Fitting an antibody to the DUF4148 domain-containing protein of Serendipita indica

How does an antibody grip a surface that mixes long, charged side chains with some of the smallest ones available? This site on the DUF4148 domain-containing protein of Serendipita indica sets helical alanines among arginines and lysines, next to a loop of glycine, leucine, aspartate and proline. A binder must cover nonpolar surface without stranding polar groups away from water.

The target sequence: MRVGFYALLFASAALLASTAPLPNPPMTPAQHYAQAIHHEGLARHHTTVAEDHRQTANLHDNRIKAAKARYNAGLDPNGLTSAQKHQIERDHHLSLAAQAERHAATHNREAAYHRLHSQTPAPGTKRSIDELD

The starting antibody Fv: VH: EVQLVESGGGLVQPGGSLRLSCAASGFTLSKYSIHWVRQAPGKGLEWVAYIWSDYGNTDYADSVKGRFTISADTSKNTAYLQMNSLRAEDTAVYYCARLNDNDDDDYGAGLDYWGQGTLVTVSS VL: DIQMTQSPSSLSASVGDRVTITCRASQDIYDMLAWYQQKPGKAPKLLIYSASSLQSGVPSRFSGSGSGTDFTLTISSLQPEDFATYYCQQNLINPLTFGQGTKVEIK

Residues are numbered sequentially along each chain, not by an antibody scheme. No affinity experiment lies behind what follows; structures and outcomes alike are computed. Each step mutates the incumbent, the best design so far, and is compared with it.

Q: Which word fits the predicted binding of the heavy-chain Y50W/D105L variant, stronger or weaker?

A: Weaker. Heavy-chain Y50 hydrogen-bonds to the backbone of target G74 and rests against L75. Tryptophan touches both but loses the bond. The new leucine reaches target K85 and E89, yet heavy-chain W52 loses target L75 and light-chain I93 loses target A69. The larger ring may disturb the fit, though either mutation could be responsible. The starting design stays.

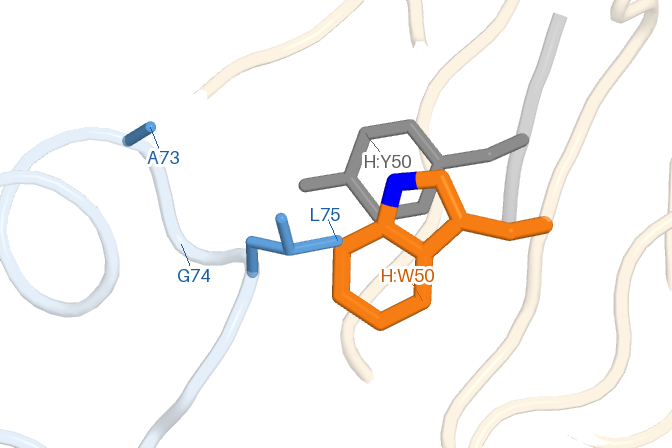
Heavy-chain Y50W, with the old side chain in gray, the new one in orange, and target A73, G74 and L75 in blue. Each close-up shows one of several predicted models, with close polar atoms joined by dashes; the text goes by what most predictions agree on, which may be fewer bonds.

Q: Is the heavy-chain N57P variant a weaker or stronger partner for the target?

A: Weaker, by prediction. Heavy-chain N57 also hydrogen-bonds to the backbone of target G74. Proline cannot donate a hydrogen bond and restricts its own backbone, and either effect could matter. The variant has no reliable modelled placement and is dropped.

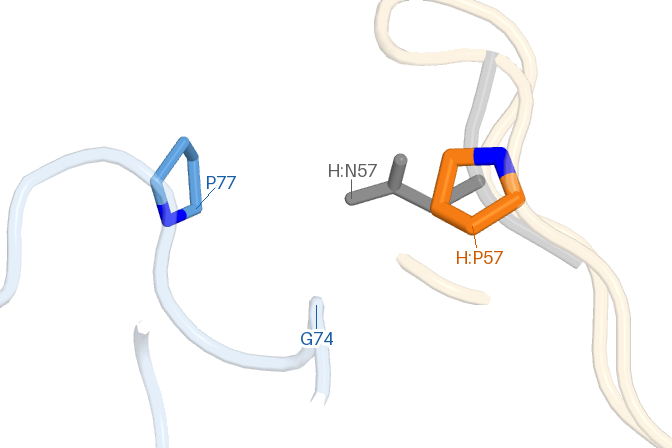
Heavy-chain N57P beside target G74 and P77.

Q: Does heavy-chain Y55M/N57I leave the antibody binding better or worse than the incumbent?

A: Far worse, as computed. Heavy-chain Y55 gives up the ring it lays against target P77, and isoleucine cannot reproduce the asparagine's bond to target G74. With no dependable structure, blame is hard to divide, but both replacements of heavy-chain N57 accompany a loss.

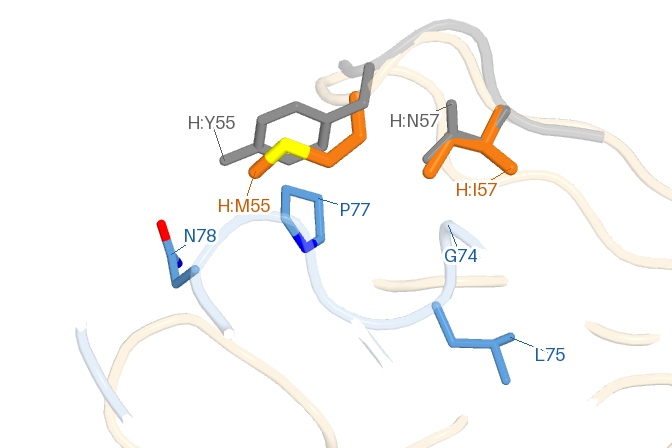
Heavy-chain Y55M/N57I laid onto the incumbent's pose, with target G74, L75, P77 and N78.

Q: Stronger or weaker: which describes binding after heavy-chain Y50F/Y55N?

A: Neither; it is predicted to be about equal, so the incumbent stays. Phenylalanine lacks the hydroxyl that bonds to target G74 but lies against G74 and L75, while asparagine only grazes target P77. Light-chain I93 loses target A73. In possible compensation, target L75 gains a backbone hydrogen bond from heavy-chain W52 and a contact with light-chain L96.

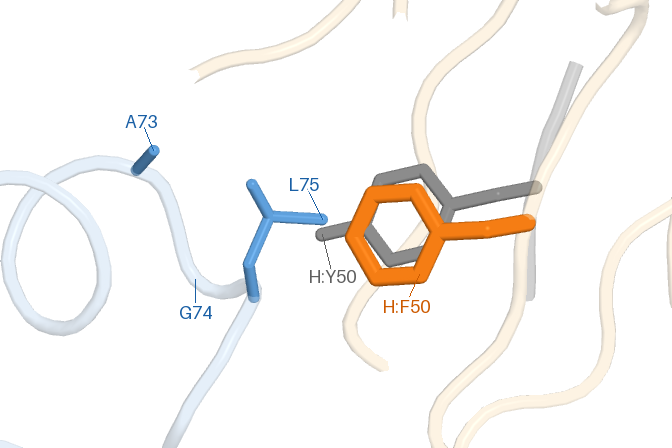
Heavy-chain Y50F with target A73, G74 and L75.

Q: Does heavy-chain H35I/D101N make a weaker or stronger partner?

A: Weaker, the prediction suggests. Heavy-chain H35 just brushes target L75. Heavy-chain D101 forms a salt bridge with target R70 but sits near the negative D76, so neutralizing it would remove an attraction along with a repulsion. The variant's placement is uncertain, leaving the cause open, and neither mutation is kept.

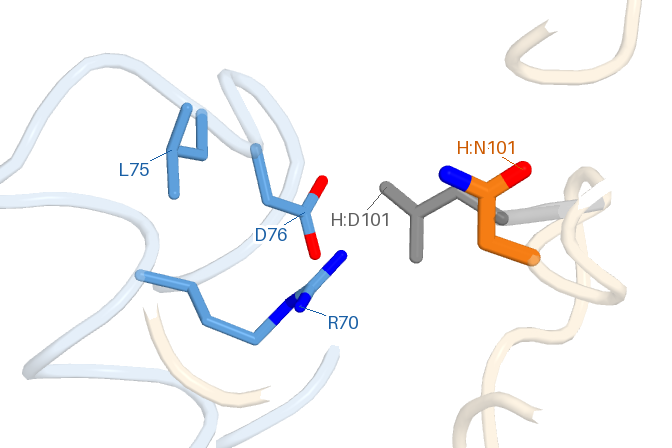
Heavy-chain D101N near target R70, L75 and D76.

Q: Tell me, is binding better or worse with heavy-chain Y55Q/D105H?

A: Much worse, by computation, and no convincing complex emerges. The tyrosine ring against target P77 is gone, while heavy-chain D105 has no steady contact to lose. Since the pair containing heavy-chain Y55N is tolerated, losing that ring does not readily explain so large a drop.

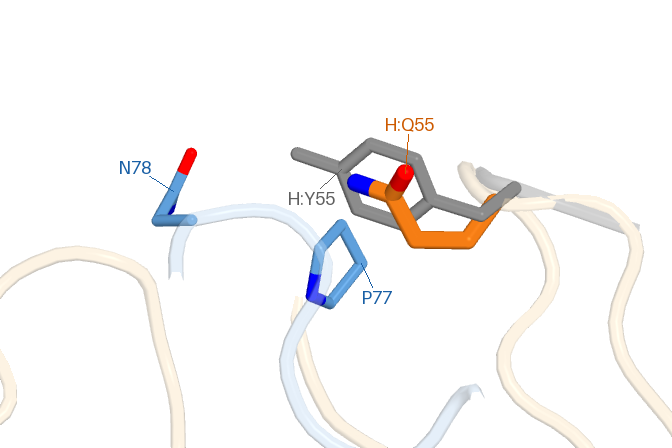
Heavy-chain Y55Q laid onto the incumbent's pose, with target P77 and N78.

Q: Which word would you pick for the light-chain N94P variant's binding, stronger or weaker?

A: Stronger, as predicted. The asparagine only skims target A73 and L75. Proline settles against L75, and light-chain L96 joins it there. A compact nonpolar ring plausibly suits this leucine better than an amide does, and may also steady the antibody's loop. This variant becomes the incumbent.

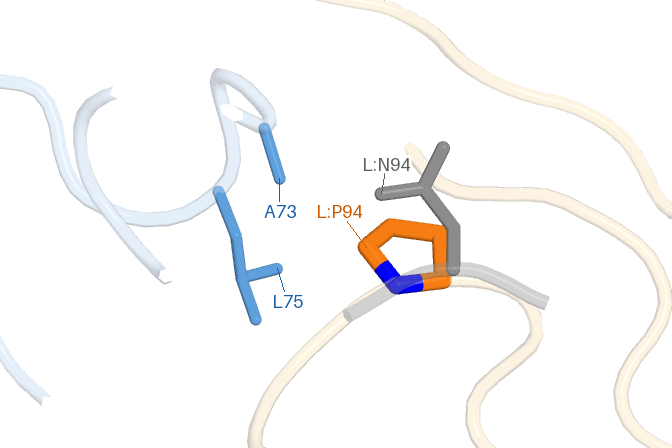
Light-chain N94P beside target A73 and L75.

Q: Is the light-chain N91E/L96F variant a weaker or stronger partner?

A: Far weaker, it appears from the prediction. In the incumbent, light-chain N91 makes a backbone hydrogen bond with target R70, and light-chain L96 touches target L75. Glutamate near arginine sounds attractive, but burying a charge or crowding the leucine with a ring could be costly. No trustworthy structure tests either idea, and the pair is discarded.

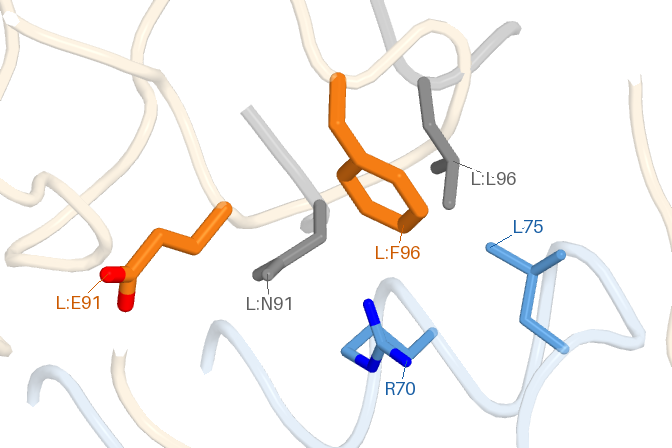
Light-chain N91E/L96F with target R70 and L75.

Q: Does heavy-chain Y55W/D105R leave binding better or worse than the incumbent's?

A: Neither; computed binding looks about equal. Where tyrosine meets target P77, tryptophan spreads over Y71, G74, L75, D76 and P77. The arginine finds no steady partner, whereas the aspartate grazes target R63 and H86, and light-chain I93 loses target A69. A wider footprint need not be a better one, and the incumbent holds.

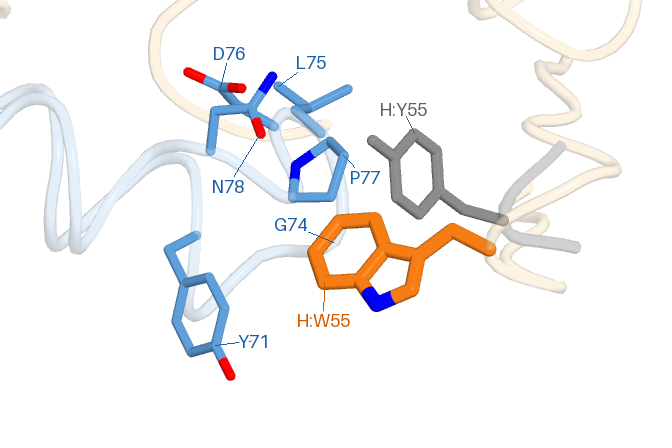
Heavy-chain Y55W with target Y71, G74, L75, D76, P77 and N78.

Q: What is the word for binding after heavy-chain Y50E/Y107E, stronger or weaker?

A: Weaker, by a large predicted margin, with no credible bound arrangement. Heavy-chain Y107 has no steady contact in this incumbent, but heavy-chain Y50 bonds to target G74 and covers L75. A carboxylate probably suits neither a backbone carbonyl nor a leucine, although the two mutations are not separated here.

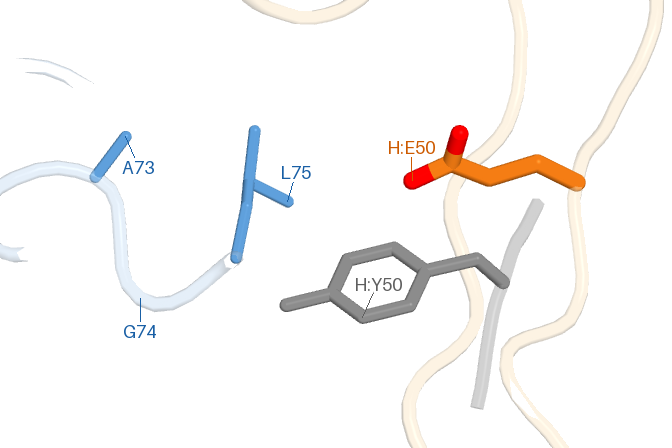
Heavy-chain Y50E near target A73, G74 and L75.

Q: Do heavy-chain D106E and light-chain Y30Q together give a weaker or stronger partner?

A: Weaker, as modelled. The glutamate trades the aspartate's contact with target H86 for a salt bridge to target R63. The glutamine keeps the tyrosine's contacts with target N62 and K65 but loses A66. Perhaps the new ion pair cannot repay the loss of aromatic cover on the helix. The incumbent stays.

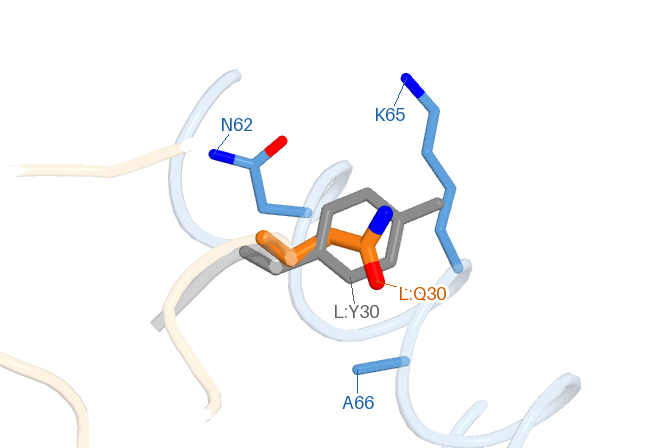
Light-chain Y30Q beside target N62, K65 and A66.

Q: Is the antibody left binding better or worse by heavy-chain D106S?

A: Neither; predicted binding is much the same. Serine keeps the contact with target H86 and adds a backbone hydrogen bond with target S82. The negative charge seems dispensable here, but the mutation is not carried forward.

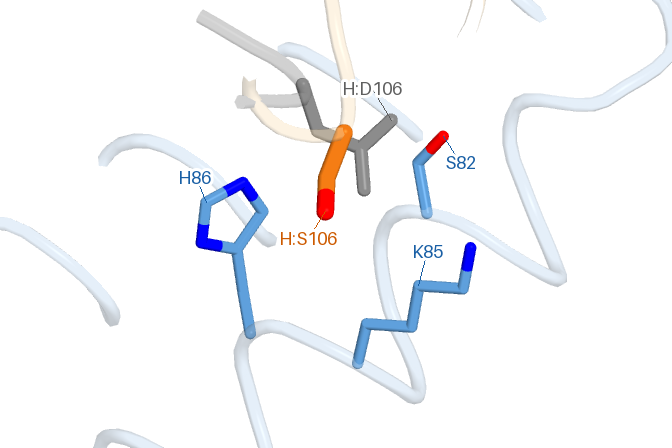
Heavy-chain D106S with target S82, K85 and H86.

Q: For heavy-chain D101P with light-chain D31G, would you say stronger or weaker?

A: Stronger, by prediction. That is surprising, because light-chain D31 surrenders its packing and salt bridge with target R63, and neither new residue holds a steady contact. Heavy-chain D101 already lacks its bridge to target R70 in this incumbent. Elsewhere, heavy-chain Y50 gains a bond to the backbone of target A73 and heavy-chain D104 meets target K85, while light-chain I93 leaves A73. The benefit may be indirect, through loop shape. Both mutations join light-chain N94P in the new incumbent.

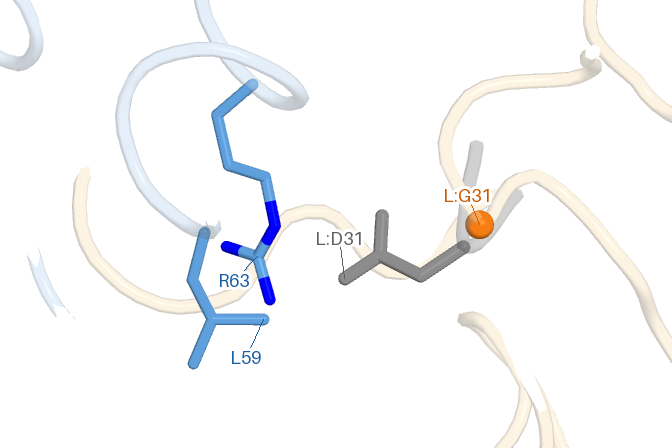
Light-chain D31G near target L59 and R63.

Q: Is the heavy-chain S33H variant a weaker or stronger partner for the target?

A: Weaker, the computation suggests. Serine hardly reaches target L75, whereas histidine presses against it and bonds to its backbone. Light-chain I93 also regains target A73. However, heavy-chain Y50 loses its bond to A73, and heavy-chain N57 and D104 lose their packing against target G74 and K85 respectively. The bigger side chain seems to gain at its neighbours' expense, so serine stays.

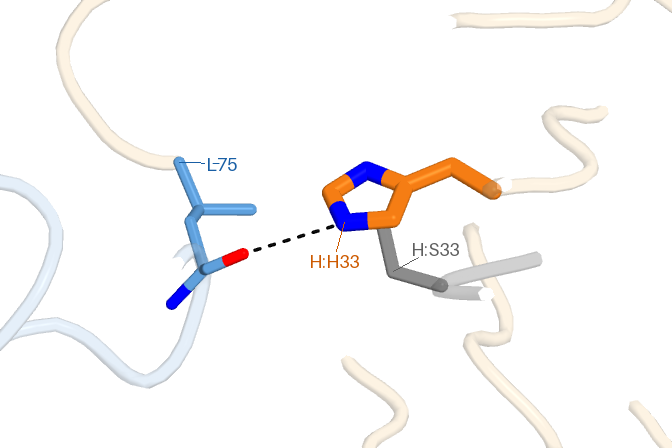
Heavy-chain S33H beside target L75.

Q: Tell me, does heavy-chain W52F/P101I leave binding better or worse than the incumbent's?

A: Better, as computed. Phenylalanine keeps the tryptophan's contact with target P77 and releases L75. Isoleucine lies against target D76, where proline has no steady partner. Heavy-chain D106 and Y107 gain backbone hydrogen bonds with target R63 and R70 respectively, and that tyrosine also meets target S82, though heavy-chain D104 leaves target K85. The third heavy-chain binding loop appears to seat more closely, but neither mutation can claim that alone. Both are kept.

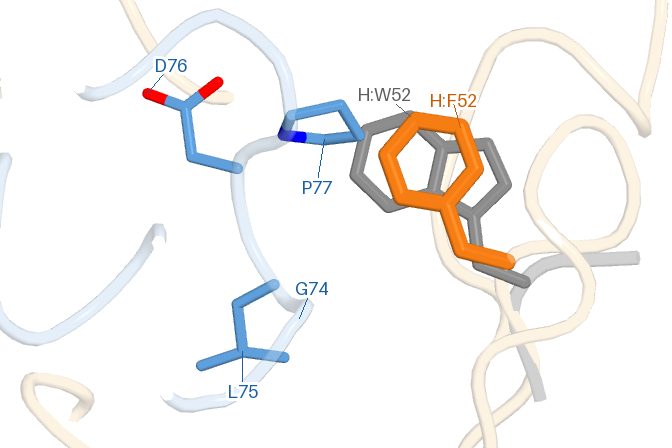
Heavy-chain W52F with target G74, L75, D76 and P77.

That incumbent is the best design overall, predicted to bind far better than the start and with a confidently modelled interface. It carries heavy-chain W52F/D101I and light-chain D31G/N94P.

Its sequence: VH: EVQLVESGGGLVQPGGSLRLSCAASGFTLSKYSIHWVRQAPGKGLEWVAYIFSDYGNTDYADSVKGRFTISADTSKNTAYLQMNSLRAEDTAVYYCARLNINDDDDYGAGLDYWGQGTLVTVSS VL: DIQMTQSPSSLSASVGDRVTITCRASQDIYGMLAWYQQKPGKAPKLLIYSASSLQSGVPSRFSGSGSGTDFTLTISSLQPEDFATYYCQQNLIPPLTFGQGTKVEIK

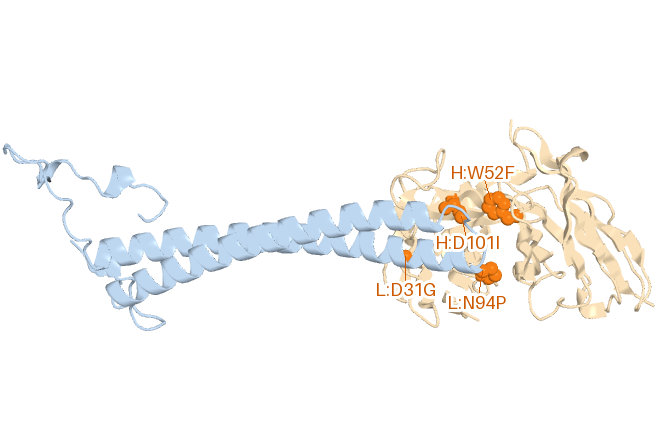
The whole final complex, with the target in pale blue, the antibody in pale orange, and side chains that differ from the start as orange spheres.

So what does this target want? Around its loop, the predictions favor hydrogen-bond donors for the backbone and nonpolar cover for the side chains. Heavy-chain Y50 bonds to target A73 and G74, and heavy-chain N57 to G74. Heavy-chain Y50 and L99 cover target L75, while heavy-chain F52 and Y55 meet target P77, with some latitude at heavy-chain position 55. Proline at light-chain position 94, which ends up against target A73, is the one gain isolated by a single mutation.

Along the helix, the favored design covers target A66 and A69 with the aromatic and aliphatic side chains of light-chain Y30, M32, L92 and I93. Target R70 hydrogen-bonds with light-chain N91 and heavy-chain Y107, which also lies across the helix. Heavy-chain position 101 does well with a nonpolar residue, at least in the pairs tried.

The predictions discourage replacing heavy-chain N57 or putting histidine at heavy-chain position 33. On paired evidence only, they also disfavor glutamate or tryptophan at heavy-chain position 50, losing the light-chain Y30 ring, and light-chain N91E/L96F. An extra salt bridge or a larger ring is no assurance of progress here; the predictions favor side chains that fit while preserving the hydrogen bonds to the target's backbone.